User: The target is cytidine deaminase from Nocardia.
Target sequence: MSWRNTTPQPIQDDMDDLLDHALNLAEERLAQRGEFYPFGMAIGASGERKLIGAGTGDAQQAKAMNFEALRSMRTDIRAAAVVVDMVLPETGSNGIEVHIEHSSGLAIGVLEPYTISRGEVHPEPLEGFTAQRLIW
Starting nanobody, numbered sequentially rather than by an antibody scheme: QLQLVESGGGLVQAGGSLRLSCTASGSVFEMGWFRQGPGKEREFVASIRWYSGSTYYVDSVKGRFTISRDNAKNTLYLQMNSLKSEDTAVYYCAAADLLLGAELGHWGKGTRVTVSS

Predicted structure:
């Protein structure tokens, strides 16, 4: 059952806008460097998109620090995402994982499998799944 | 439920052009075109991410086909130039809404494109 069937349109728009731009930035970084460091992204209470570059250290530490930064901002934002590069354990393929939450209580995960050839990112169809709430 | 209505198919001579349209009845994340030629499996042609406008194409149509959208009309377009006989197919509009599980999405009924020599 699609989360869209039970979600008001403005919340769907926020989730789609945030996901789209999060994936676009990750793909741009992959095309430039073949990898990207975990990052966060948010939509402010007034609708402005914000990029969060929290964290130092290895990728796991950076992921955790981006969640902490977003939690600290939760009264000033209405939607938030954390984006990581990963290797899919079942196939060994690469993927972009996006964890997305809305202040309304919605939390979903999205996986974009991808390959890179000739400096181009080739995304595969997205997979969506229910996620745990980690920010709100 | 999201509805997708295609139009613009027809018969055209090789080297000619057609423009396909697809109107969506509601919000979308990504829309695209797939096609199924005679005796072939359905194949990806092109897609566009609705908010960023990022586009993706199968290699065989790069430089000849242009995907675009009009946010105000909630409409997807495919401009097909320099058409070849191998472009003959039923073209399907599709939209992804991130349903649980891979390969789930919304599909139109298709519009036929026939390219004659």
């Amino acid at each position: 059952m699609s989360w869209r069937n039970t979600t008001p349109q403005p919340i769907q728009d926020d989730m789609d806008d945030l996901l789209d731009h999060a994936l676009n930035l990750a793909e741009e970084r992959l095309a430039q460097r073949g990898e990207f460091y975990p990052f966060g992204m948010a939509i402010g209470a007034s609708g402005e998109r914000k990029l969060i570059g929290a964290g130092t250290g290895d990728a796991q530490q950076a992921k955790a620090m981006n969640f902490e930064a977003l939690r600290s901002m939760r009264t000033d934002i209405r939607a938030a995402a954390v984006v990581v590069d990963m290797v899919l354990p079942e196939t060994g393929s690469n993927g972009i994982e996006v964890h997305i939450e809305h202040s309304s209580g919605l939390a979903i995960g999205v996986l974009e499998p991808y390959t890179i050839s000739r400096g181009e990112v080739h995304p595969e169809p997205l997979e969506g799944f229910t996620a745990q709430r980690l920010i709100w | 439920q999201l509805q997708l209505v295609e139009s613009g198919g027809g018969l055209v001579q090789a080297g000619g052009s057609l423009r396909l349209s697809c109107t969506a009845s509601g919000s979308v994340f990504e829309m695209g075109w797939f096609r199924q030629g005679p005796g072939k499996e359905r194949e990806f042609v092109a897609s566009i991410r609705w908010y960023s406008g990022s586009t993706y194409y199968v290699d065989s149509v790069k430089g000849r086909f242009t995907i675009s959208r009009d946010n105000a009309k909630n409409t997807l377009y495919l401009q097909m130039n320099s058409l070849k006989s191998e472009d003959t197919a039923v073209y399907y509009c599709a939209a992804a809404d991130l349903l649980l599980g891979a390969e789930l999405g919304h599909w139109g009924k298709g519009t036929r494109v026939t390219v004659s020599s």

Reply: All structures and binding changes here are computed by a model, not measured.

User: The first round is p.Ser52Thr. Binder Ser52 hydrogen-bonds to target Asp20 and rests against His21. Does the substitution make the binder stickier?

Reply: Yes, it is predicted to be much stickier. Threonine keeps those contacts and adds packing against target Asp20 and Asn24, probably because it offers a methyl group while retaining the hydroxyl. This becomes the baseline.

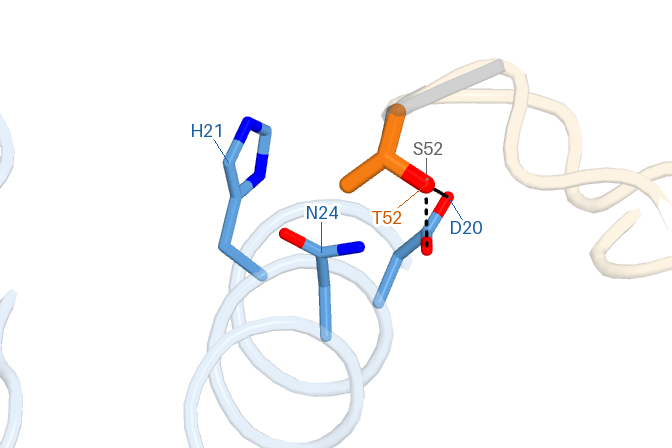
Binder p.Ser52Thr, with the old side chain gray, the new one orange, and target Asp20, His21 and Asn24 blue. Only one of the repeated predictions is pictured each time, with dashes for its possible hydrogen bonds; the text counts only contacts that most of the models share.

User: Binder Tyr51 hydrogen-bonds to target Asp13 and lies along Asp16, Asp17 and Asp20. Tag p.Tyr51Arg as better, worse or tie.

Reply: Far worse in the prediction, so the baseline stays. No reliable pose emerges to explain why, but a positive charge alone seems insufficient for this acidic helix.

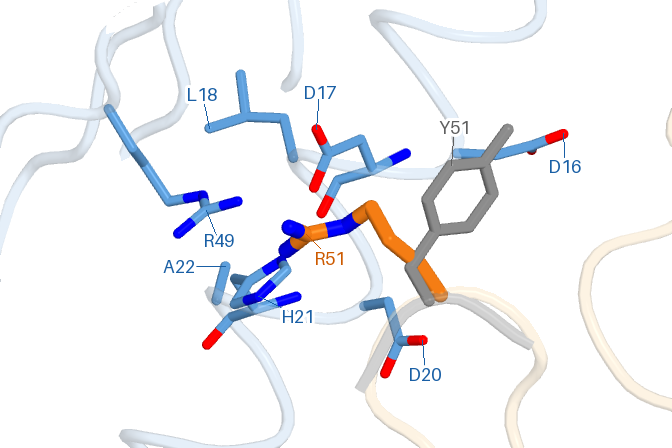
Binder p.Tyr51Arg overlaid on the earlier pose, near target Asp16, Asp17 and Asp20.

User: Take p.Tyr51Ile with p.Thr52Asn, where both old residues contact target Asp20 and its neighbors. Is the effect on affinity enhancing, neutral or detrimental?

Reply: Strongly detrimental, as modelled, and neither is kept. The binder shifts, with Ile51 only grazing target Asp20 and Asn52 only grazing target Asn24. Losing hold of the helix is the likely cause, though neither substitution can be singled out.

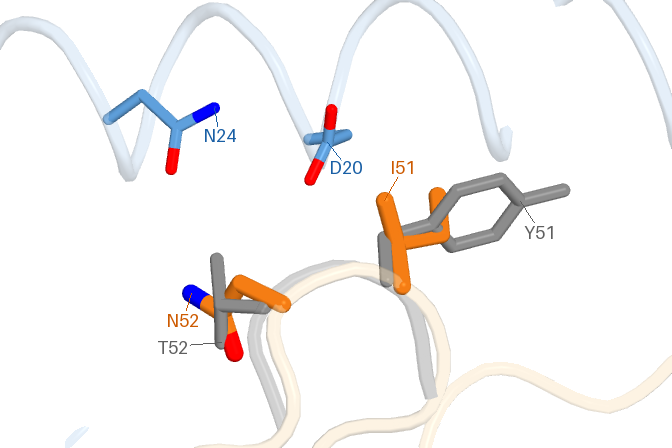
Binder p.Tyr51Ile and p.Thr52Asn near target Asp20 and Asn24, with the old binder overlaid on the new pose.

User: Binder Arg49 forms salt bridges with target Glu27 and Glu112 and touches Asp20. Would I regret ordering p.Arg49Leu?

Reply: Probably; predicted binding gets much worse, so Arg49 stays. The variant cannot be placed with confidence, plausibly because uncharged leucine cannot pair with those glutamates.

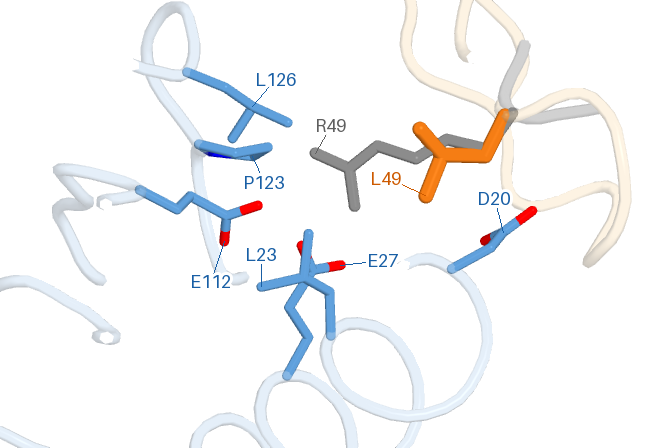
Binder p.Arg49Leu overlaid on the earlier pose, near target Asp20, Glu27 and Glu112.

User: Binder Phe29 nestles among target Asp16, Leu19, Asp20 and Leu126, while binder Tyr51 covers the adjoining aspartates. What happens with p.Phe29Ile and p.Tyr51Asn?

Reply: Binding is expected to deteriorate sharply, and both are dropped. The pose is uncertain. Smaller side chains may fail to cover the surface under those rings, but their separate effects are unknown.

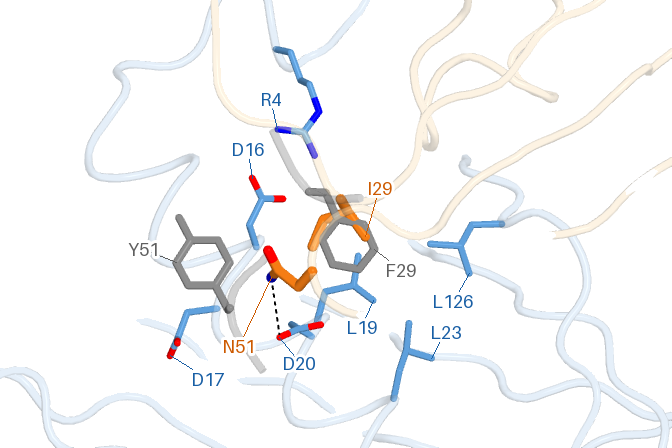
Binder p.Phe29Ile and p.Tyr51Asn with target Asp16, Leu19, Asp20 and Leu126.

User: Binder Tyr56 hydrogen-bonds to target Glu27 and leans on it and Pro123. What is the effect of p.Tyr56Asn?

Reply: Negative, and strongly so in the model, which leaves the baseline unchanged. Asparagine makes no lasting contact, probably being too short. Binder Ser54 also loses its hydrogen bond to target Asn24, and binder Lys62 its salt bridge to target Glu120.

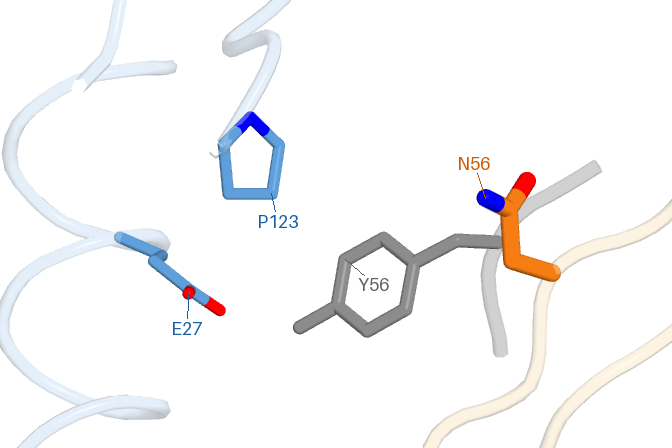
Binder p.Tyr56Asn with target Glu27 and Pro123.

User: Binder Leu99 touches target Ser2, and binder Gly101 brushes target Gly128. Do p.Leu99Gly and p.Gly101Arg make it stickier?

Reply: Yes, stickier by prediction, and both join the baseline. Neither new residue holds a steady contact, so the contacts leave this gain unexplained.

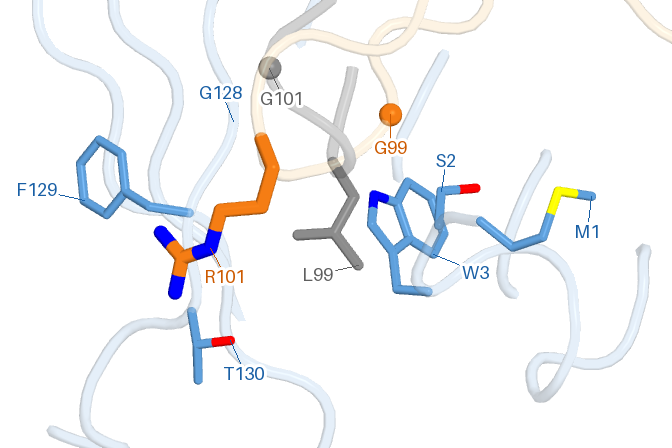
Binder p.Leu99Gly and p.Gly101Arg with target Ser2, Trp3, Gly128 and Phe129.

User: This round pairs p.Tyr51Arg with p.Glu103Gly. Binder Tyr51 lies on target Asp16, Asp17 and Asp20, while binder Glu103 has no stable partner. Better, worse or tie?

Reply: Worse, as computed, so neither carries forward. Arg51 keeps those contacts and forms a salt bridge with target Asp13. Together with the earlier arginine result, this suggests charge pairing cannot replace tyrosine, although p.Glu103Gly may contribute.

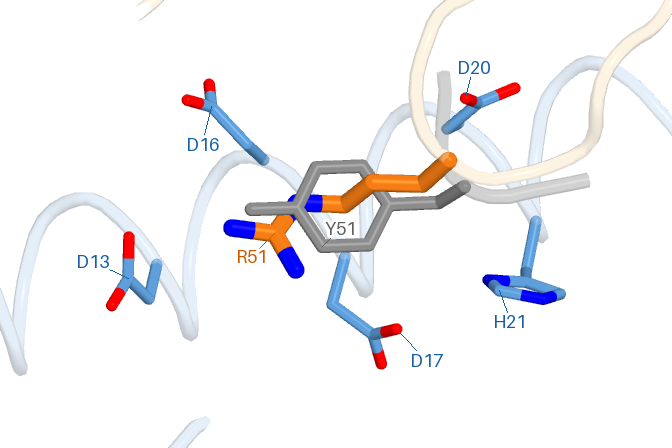
Binder p.Tyr51Arg with target Asp13, Asp16, Asp17 and Asp20.

User: Binder Arg49 bridges target Glu27 and Glu112, and binder Leu100 now lacks a steady contact. How would you classify p.Arg49Lys with p.Leu100Tyr?

Reply: Strongly detrimental to predicted affinity; the baseline stands. Lysine retains the salt bridges, and tyrosine skims target Leu126 and Gly128. Arginine's broad, flat tip may matter, or tyrosine may fit poorly; the contacts do not settle it.

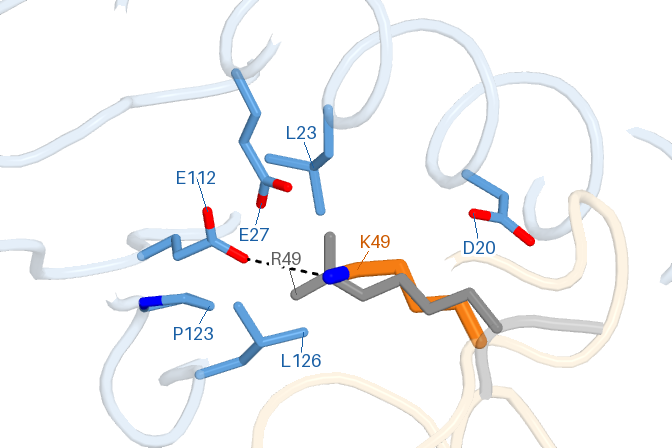
Binder p.Arg49Lys with target Asp20, Leu23, Glu27 and Glu112.

User: Neither Leu100 nor Gly105 of the binder steadily touches the target. Would I regret ordering p.Leu100Ile with p.Gly105Leu?

Reply: No, predicted binding improves, making this the baseline. Ile100 meets target Pro125 and hydrogen-bonds backbone to backbone with Leu126, while binder Leu105 has no steady partner. The pose shifts, bringing binder Glu30 to target Leu126 and binder Gln1 to target Asn5, at the cost of some helix contacts. Beta-branched isoleucine may favor an extended backbone suited to such pairing, but its effect is not isolated.

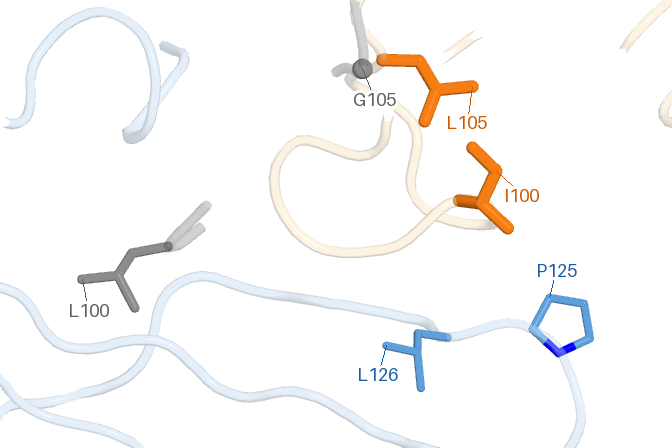
Binder p.Leu100Ile and p.Gly105Leu with target Pro125 and Leu126, the old binder overlaid on the new pose.

User: Binder Arg101 now forms a salt bridge with target Glu124, touches Pro125 and bonds to the Leu126 backbone. What happens with p.Arg101Gly?

Reply: Binding is predicted to stay about level, and the baseline keeps arginine. Glycine's backbone bonds to target Gly128 instead. The binder shifts, giving up its Gln1 and Glu30 contacts but regaining helix contacts, which may compensate.

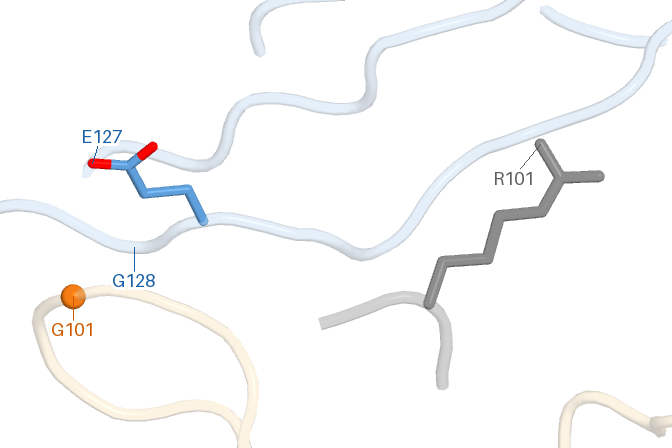
Binder p.Arg101Gly near target Glu127 and Gly128, the old binder overlaid on the new pose.

User: Binder Glu30 hydrogen-bonds to the backbone of target Leu126, and binder Thr52 now just brushes target Asp20 and Asn24. What do p.Glu30Ala and p.Thr52Ser do?

Reply: Negative, by a large computed margin, so both are discarded. In a shifted pose, alanine loses target Leu126, while serine hydrogen-bonds to Asp20 and Asn24. Losing glutamate's bond may hurt, but serine also trails threonine in the first round, so either could be responsible.

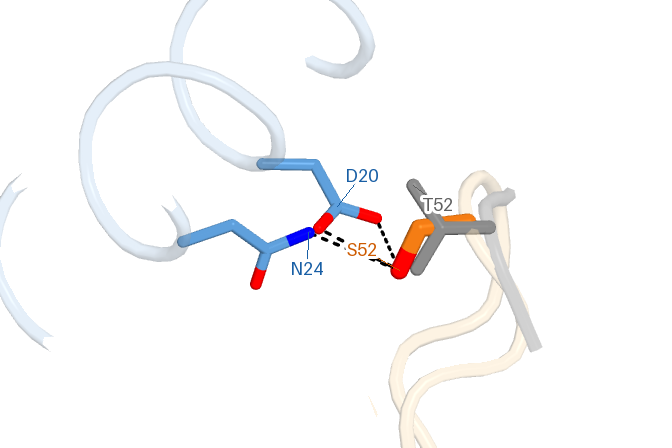
Binder p.Thr52Ser near target Asp20 and Asn24, the old binder overlaid on the new pose.

User: Binder Tyr51 currently rests on target Asp16 and Asp20. Does p.Tyr51Phe make it stickier?

Reply: No, much less sticky in the model, so tyrosine stays. Phenylalanine keeps that packing and adds target Asp17, but the binder moves and loses its Gln1 and Glu30 contacts. Tyrosine's hydroxyl has no target partner in the baseline, so its apparent importance is not directly explained.

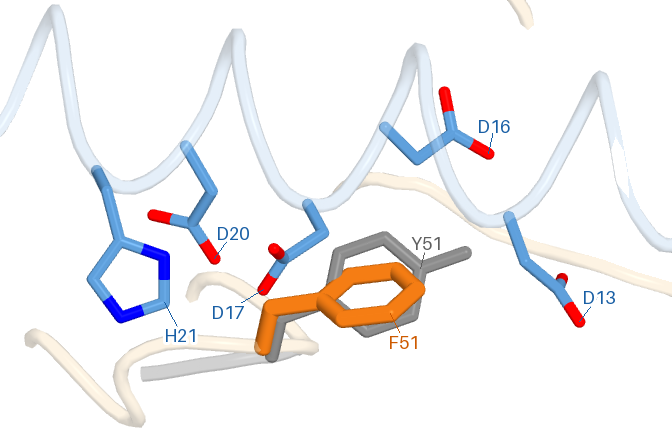
Binder p.Tyr51Phe near target Asp16, Asp17 and Asp20, the old binder overlaid on the new pose.

User: Binder Asp97 hydrogen-bonds with target Ser2, Trp3 and Arg4. Is p.Asp97Gln better, worse or a tie?

Reply: Far worse by prediction, and it is not kept. Glutamine merely lies against target Arg4, and the pose shifts. Aspartate's short, charged side chain probably suits the backbone NH groups near the target's N-terminus better than a longer, neutral amide.

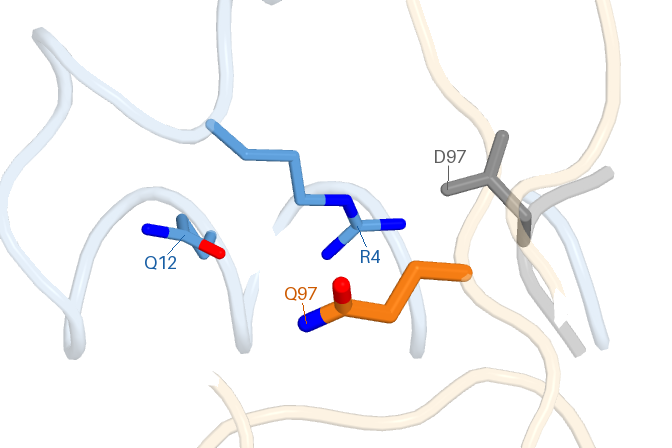
Binder p.Asp97Gln with target Arg4 and Gln12, the old binder overlaid on the new pose.

User: Binder Tyr56 sits against target Glu124 and Pro125, and binder Gly99 grazes target Leu126. Are p.Tyr56Trp and p.Gly99Met together enhancing, neutral or detrimental?

Reply: Strongly detrimental to modelled affinity; the baseline holds. Tryptophan touches target Pro123, and methionine meets Pro125 and Leu126. The binder shifts and loses its Gln1 and Glu30 contacts, perhaps displaced by extra bulk at either position.

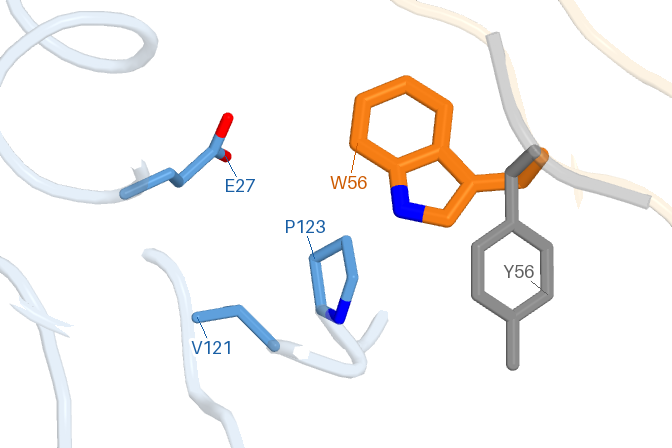
Binder p.Tyr56Trp near target Glu27, Val121 and Pro123, the old binder overlaid on the new pose.

User: Which design comes out best?

Reply: The one carrying p.Ser52Thr, p.Leu99Gly, p.Leu100Ile, p.Gly101Arg and p.Gly105Leu. It is predicted to bind far better than the start, with a confidently modelled interface.
Final sequence: QLQLVESGGGLVQAGGSLRLSCTASGSVFEMGWFRQGPGKEREFVASIRWYTGSTYYVDSVKGRFTISRDNAKNTLYLQMNSLKSEDTAVYYCAAADLGIRAELLHWGKGTRVTVSS

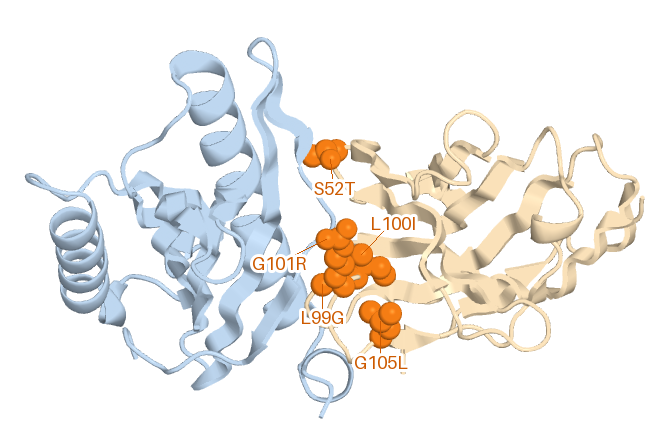
The final complex, with the target pale blue, the binder pale orange and the changed side chains as orange spheres.

User: What does this target want from a binder?

Reply: Along the target's acidic helix, the predictions favor aromatic packing from binder Phe29 and Tyr51, with threonine over serine at 52. They also favor binder Arg49 paired with target Glu112, and binder Asp97 hydrogen-bonded near the target's N-terminus. Binder Leu98, never varied, supplies hydrophobic contact with target Trp3, Ile108 and Phe129.

At the target's Glu124 to Leu126 loop, the favored design uses binder Glu30, Tyr56 and backbone bonds from positions 100 and 101, with arginine dispensable at 101. Support for binder Phe29, Glu30, Gly99, Ile100 and Leu105 comes only from paired substitutions.

The predictions argue against replacing binder Tyr51, even with phenylalanine or a complementary charge, neutralizing positions 49 or 97, shortening Tyr56, or enlarging 56 and 99 together.